The target is the uncharacterized protein y4eN from Sinorhizobium fredii.

Target sequence: MKFLIDECLSPELAKMAIEKGHGETSHVVWMKLGGLKDWELKPIILEGDWTFVTKNSVDFRGPKDKPGTKGQYADVAIHAGLICLNGHPAWTSTCRSSCLSRR

Starting binder: QPRTYTDAYLDGDTAVIELRDGNDVLMRIRIDKNGKVTTRMRLKNVPPDYPPMRKLTEADRMRMAANIFDHPPLLAAAQ

This is the structural model for those sequences.
Amino acid sequence: MKFLIDECLSPELAKMAIEKGHGETSHVVWMKLGGLKDWELKPIILEGDWTFVTKNSVDFRGPKDKPGTKGQYADVAIHAGLICLNGHPAWTSTCRSSCLSRR
Amino acid sequence: QPRTYTDAYLDGDTAVIELRDGNDVLMRIRIDKNGKVTTRMRLKNVPPDYPPMRKLTEADRMRMAANIFDHPPLLAAAQ
């Protein structure tokens, strides 16, 4: 698979994916896409057939009570995958200032 | 139209990866701390309500990432 790791997640995740055989995997910062708004990043993700890995599930998947209905991917019929890392606030607080500013 | 996505979280020491369509879980993969994998398919009416978790260490984050890259929940690749 071809993963794109969101800016707020460590580039070590992309390095690990490459080591595990996902050799086209990259990171938002490596691609010079840091600081882009979610709506700016979405067409890049879709055109590149990226499997996107993020922790900001509300902006991409939508709200927890109606998942898939209001996020950036709500109007996407076909995509190469959206992976939302959900966890205790520690995940959201550890790398979140840049992802929060993107919202 | 399908609006699928994957949620990943820790349930204690177990990594959980769910391919979802709203409140339906199309595939749930559980990987325990010893690497034992169990998979369930087609769970209906399971709203996302993940248990509270302790603060994740860097080791927890790296283990979850490793499990995601080893066990991507792809229905097209499902057996």
């Amino acid at each position: 698979m071809k993963f794109l790791i969101d800016e707020c997640l460590s580039p070590e995740l992309a390095k690990m994916a490459i080591e595990k055989g996902h050799g086209e995997t990259s990171h938002v910062v490596w691609m010079k896409l840091g600081g882009l708004k979610d709506w700016e990043l979405k067409p890049i993700i879709l055109e590149g057939d990226w499997t996107f890995v993020t922790k900001n599930s509300v902006d991409f998947r939508g709200p927890k009570d109606k998942p898939g209905t209001k996020g950036q991917y709500a109007d996407v019929a076909i995509h190469a995958g959206l992976i939302c890392l959900n966890g205790h606030p520690a995940w959201t607080s550890t790398c979140r200032s840049s992802c929060l500013s993107r919202r | 139209q399908p609006r699928t996505y994957t949620d990943a979280y820790l349930d204690g020491d177990t990594a959980v990866i769910e391919l979802r369509d709203g409140n339906d879980v199309l595939m749930r993969i559980r990987i325990d701390k010893n690497g034992k994998v169990t998979t369930r398919m087609r769970l209906k009416n399971v709203p996302p309500d993940y248990p509270p978790m302790r603060k994740l260490t860097e080791a927890d984050r790296m283990r979850m990432a490793a499990n995601i890259f080893d066990h991507p929940p792809l229905l097209a690749a499902a057996q």

All structures and binding outcomes here are predictions from computed models of the complex, not measurements.

The first variant is M53Y + L56W + F69V. Binder loop residues M53 and L56 rest on target G87/H88 and W91 respectively, while helix residue F69 sits among target F3, L13, M16 and A17. The modelled interface deteriorates sharply, leaving no reliable pose. Valine may be too small to replace the ring, though the bulkier loop residues could also be responsible.

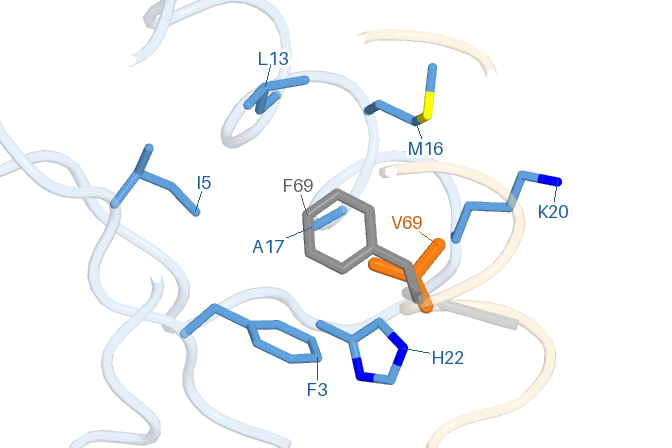
F69V near target F3, L13, M16 and A17, with the old side chain gray, the new one orange and target residues blue. In every panel, a dashed line is a polar contact in that particular model; the discussion ignores those that don't recur across predictions.

In T6Y + A65V + P72S, the original strand residue T6 pairs with the backbone of target L82 and C84 and touches I83; A65 meets target L13, and P72 target M1. The modelled interface is essentially unchanged, so the starting design remains the incumbent. Y6 keeps the same partners, and V65 adds target M16 and L85, perhaps offset by F69 losing target L13.

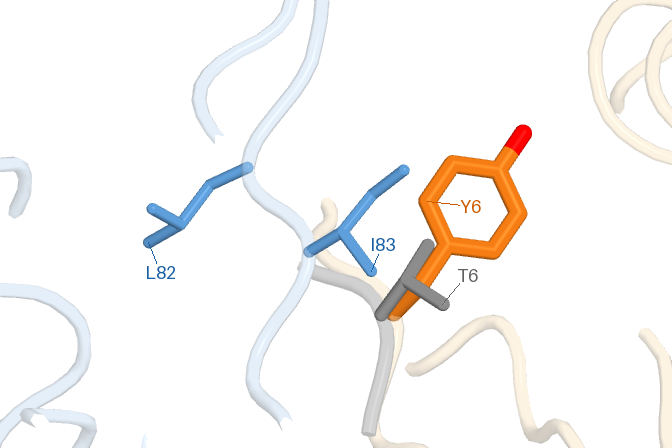
T6Y beside target L82 and I83.

R54E + N67Y alters a loop residue that grazes target H88 and a helix residue with no stable partner. The modelled interface holds level. E54 only brushes the target and Y67 finds no lasting contact, suggesting that both side chains are peripheral.

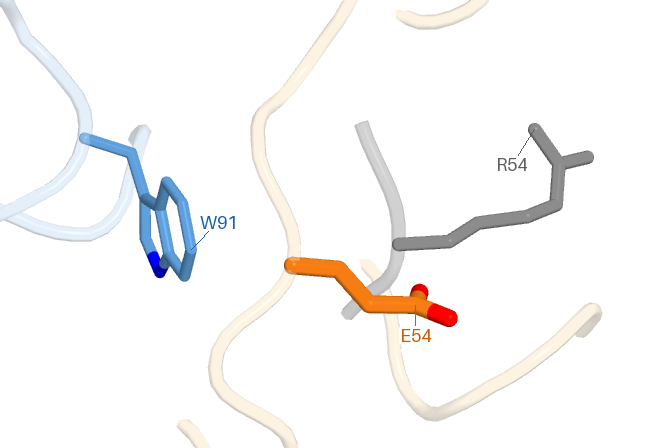
R54E near target W91.

Next comes L10Q + M62E + P72I. L10 has no regular contact, M62 lies against target E12 and M16, and P72 against target M1. No clear change results. The pose shifts and I72 reaches target M1, F3 and I83, but E62 keeps only target M16, and binder I68 and F69 also shed contacts, plausibly an even trade.

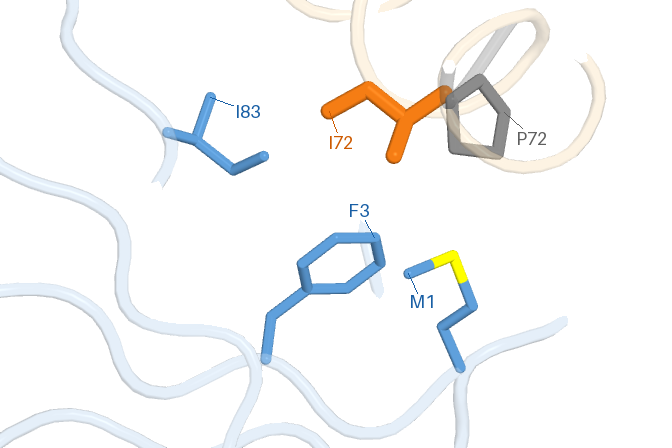
P72I with target M1, F3 and I83.

Y5F + D70E changes a strand tyrosine lying on target R61, P67 and L82, and an aspartate salt-bridged to target K20. The modelled interface neither improves nor deteriorates. Both replacements preserve those interactions, so the hydroxyl and the acid's exact length appear unimportant.

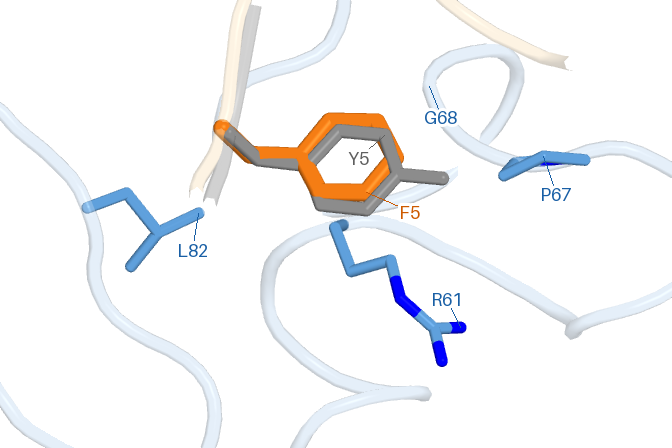
Y5F against target R61, P67 and L82.

T6I + L56M + A66S replaces residues touching target I83, W91 and M16, respectively. The modelled interface improves, and this variant becomes the incumbent. I6 retains the strand pairing, M56 moves to target L85 and N86, and S66 adds a hydrogen bond to target K20. Branched, nonpolar isoleucine should suit a strand beside target I83, but no edit can take sole credit.

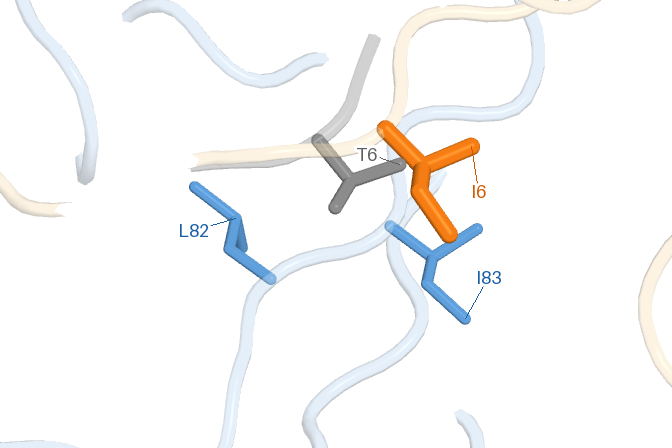
T6I next to target L82 and I83.

With R61D + P72S, the outgoing binder arginine touches target L85 and lies near the like-charged target K55; P72 now lacks a steady partner. A slight improvement in the modelled interface carries both edits forward. D61 contacts target L9 and forms a salt bridge with target K55, while S72 only skims the surface. Relief of charge repulsion is a likely contributor.

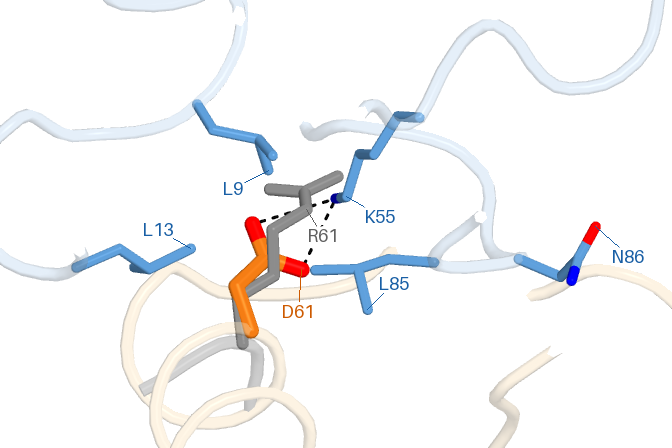
Binder R61D among target L9, K55 and L85.

D61A + M64F edits that salt-bridging aspartate and a helix methionine resting on target L85. The result is on a par with the incumbent, which stays. A61 contacts target W91, which F64 grazes, and the binder's loop contacts rearrange. The salt bridge thus seems replaceable, and removing the arginine may matter more than supplying an acid.

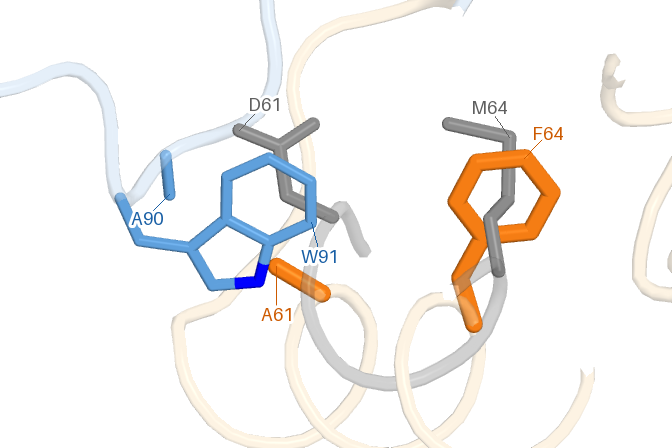
D61A + M64F near target A90 and W91, with the old binder laid onto the new pose.

In D7K + Y50Q + M56Q, the original D7 bonds to target R61 and N86, Y50 engages target R61, K64 and N86, and M56 lies on target G87. Here the modelled interface deteriorates. K7 touches target N86 but loses the salt bridge, and both glutamines make only glancing contact. A positive charge near target R61 and thinner loop packing are both plausible causes.

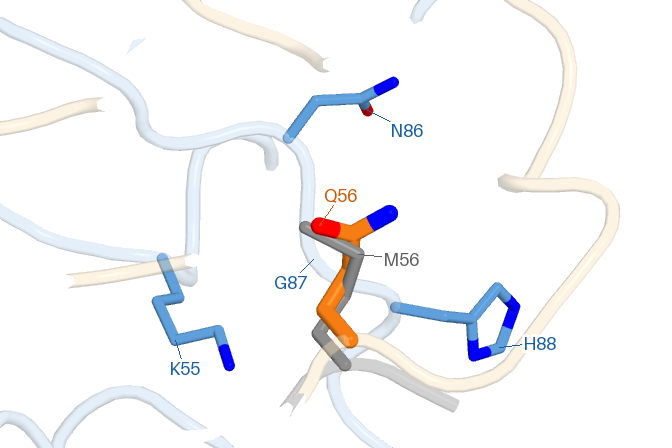
M56Q near target K55, N86, G87 and H88.

R3K + D13N involves an arginine that brushes target A74, V76 and H79 and an aspartate without stable contacts. The modelled interface deteriorates. K3 hydrogen-bonds to the backbone of target G68 and A74, and N13 remains unengaged. Binder A8 and Y50 lose interactions with target N86, but others appear, and the contacts do not clearly explain the result.

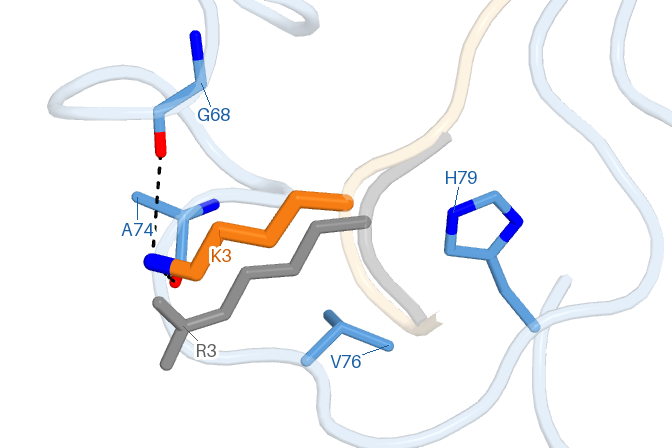
R3K with target G68, A74, V76 and H79.

M53S + R54S changes neighbours in the loop: M53 lies along target N86, G87 and H88, and R54 pairs with the backbone of target H88. The modelled interface improves, and both serines join the incumbent. S54 keeps the backbone bond, S53 scarcely reaches the target, and Y50 gains a backbone hydrogen bond to target K64. Smaller side chains may let the loop settle more comfortably.

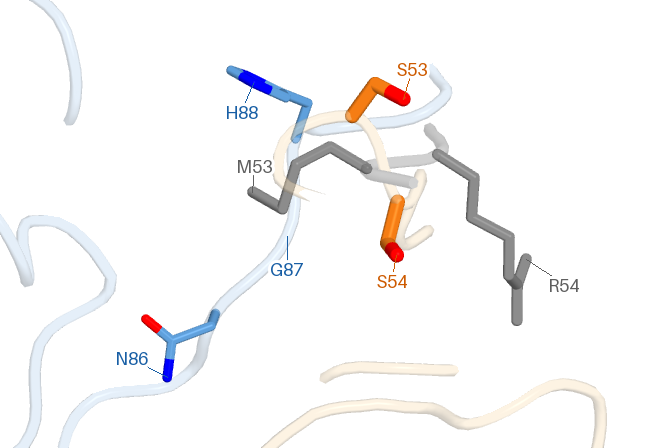
M53S + R54S alongside target N86, G87 and H88.

Before the edits Y50S + P52S + M62K, Y50 bonds to target R61, K64 and N86, P52 grazes target K64, and M62 covers target E12, L13 and M16. Deterioration of the modelled interface follows. S50 retains only the backbone bond to target K64, S52 remains marginal, and K62 loses target L13. Losing the tyrosine's ring and hydroxyl probably hurts, as may the reduced helix packing.

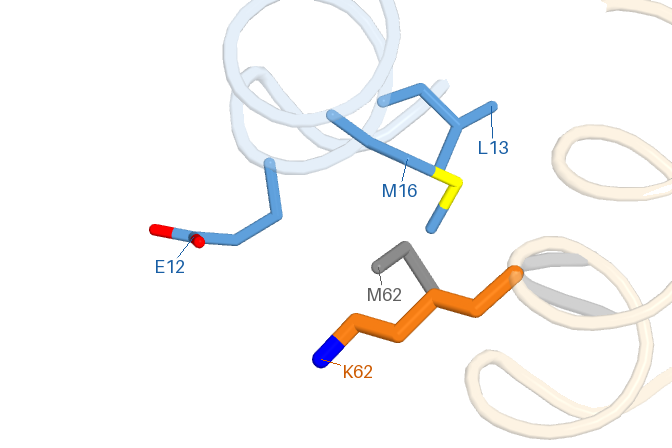
M62K facing target E12, L13 and M16.

P2R + K55P + D61E replaces a proline whose backbone bonds to target H79, a binder lysine on target A90, and the aspartate paired with target K55. The modelled interface is much the same, and the incumbent stands. R2 adds a backbone bond to target A77, P55 meets target H88, and E61 keeps the salt bridge. Hydrogen bonds lost at binder T4 and A8 may cancel any gain.

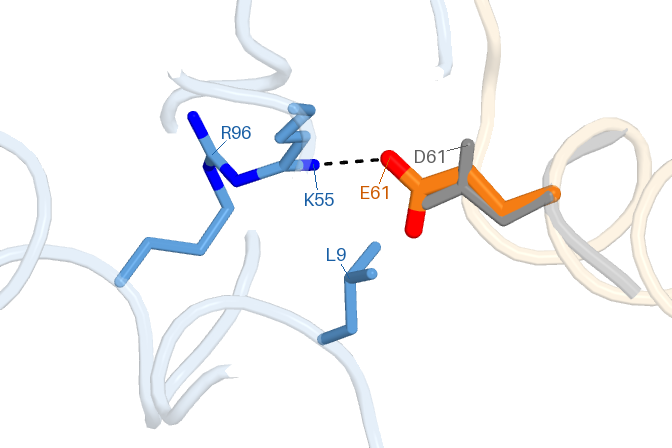
D61E near target L9 and K55.

In P2R + Y5F + L74E, P2 starts out bonded to target H79, Y5 lies on target R61, P67 and L82, and L74 has no consistent partner. This makes little difference to the modelled interface. R2 and F5 reproduce the old contacts and E74 stays unengaged, which probably explains the tie.

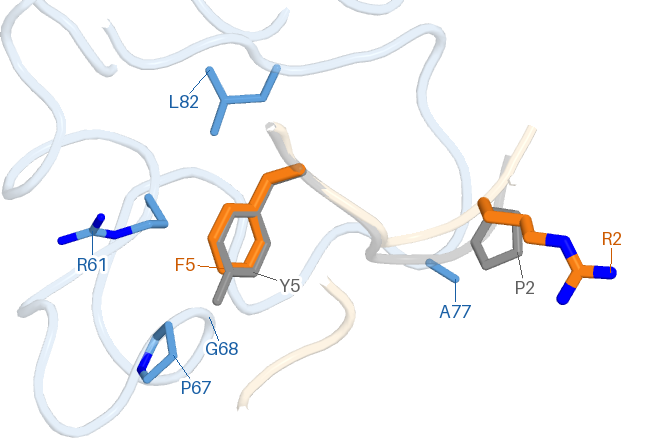
Y5F + P2R with target R61, P67, A77 and L82.

T4Y + Y5I + K55H alters T4, whose backbone bonds to target H79, along with Y5 on target R61, P67 and L82 and binder K55 on target A90. The modelled interface stays level with the incumbent's. Y4 spreads over target M1, T51, A80 and G81, and H55 bonds to target G87 and H88. However, I5 loses target P67 and binder Y50 loses hydrogen bonds, possibly balancing the additions.

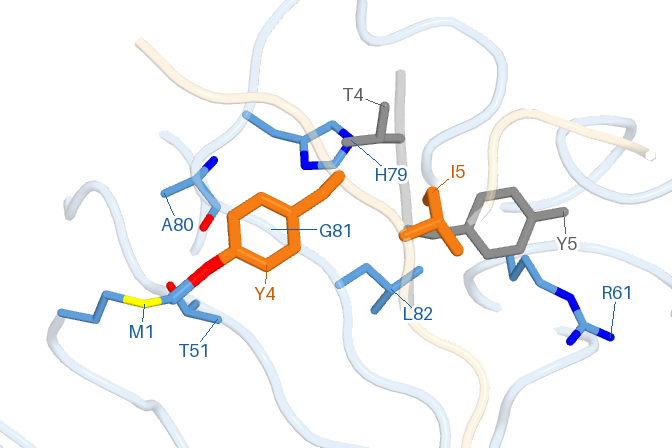
T4Y + Y5I among target M1, T51, R61, A80 and L82.

I6M + S72M changes the strand isoleucine on target I83 and a serine that skims target M1, F3 and H22. The modelled interface deteriorates. M6 keeps the pairing and M72 sits against target M1, F3 and I83, but binder A8 and Y50 lose hydrogen bonds to target N86. Since a larger residue at 72 is tolerated in an earlier variant, flexible methionine at 6 may be the problem, though neither edit is isolated.

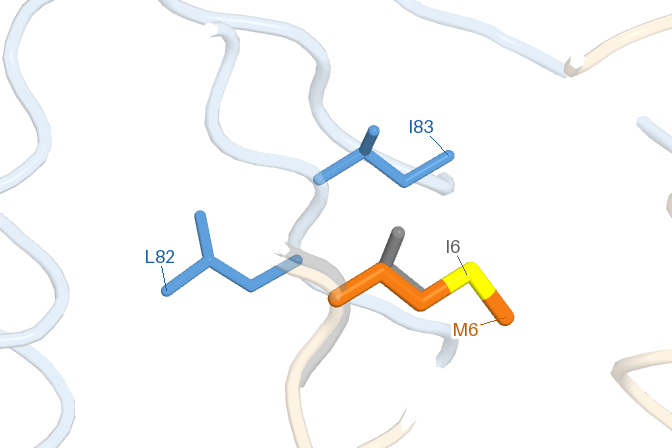
I6M beside target L82 and I83.

The best design carries T6I + M53S + R54S + L56M + R61D + A66S + P72S. Its interface is confidently modelled and greatly improved over the start.

Final binder: QPRTYIDAYLDGDTAVIELRDGNDVLMRIRIDKNGKVTTRMRLKNVPPDYPPSSKMTEADDMRMASNIFDHSPLLAAAQ

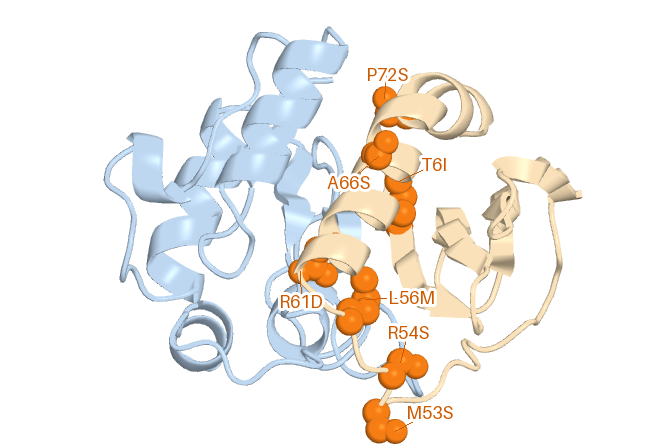
The final complex, with the target pale blue, the binder pale orange and side chains that differ from the start as orange spheres.

The predictions favor a binder strand whose positions 6 and 8 pair with the backbone of target L82, C84 and N86. Isoleucine at 6 suits target I83, and aspartate at 7 complements target R61. Position 5 accepts tyrosine, phenylalanine or isoleucine against target L82. In the binder loop, they favor tyrosine at 50, small residues at 53 and 54, and methionine at 56, with backbone bonds to target H88.

Along the helix, the favored face is nonpolar: binder M62, M64, A65, I68 and F69 cover target F3, L13, M16, I83 and L85. At its edges, binder S66 and an acid at 70 meet target K20, while an acidic or small neutral residue at 61 avoids repelling target K55.

The models argue against shrinking binder F69 or Y50, placing a positive charge at 7 or 61, or using methionine at 6, and even the conservative R3K + D13N is unfavorable. Each warning rests on combined edits, and extra contacts alone do not reliably improve the modelled interface.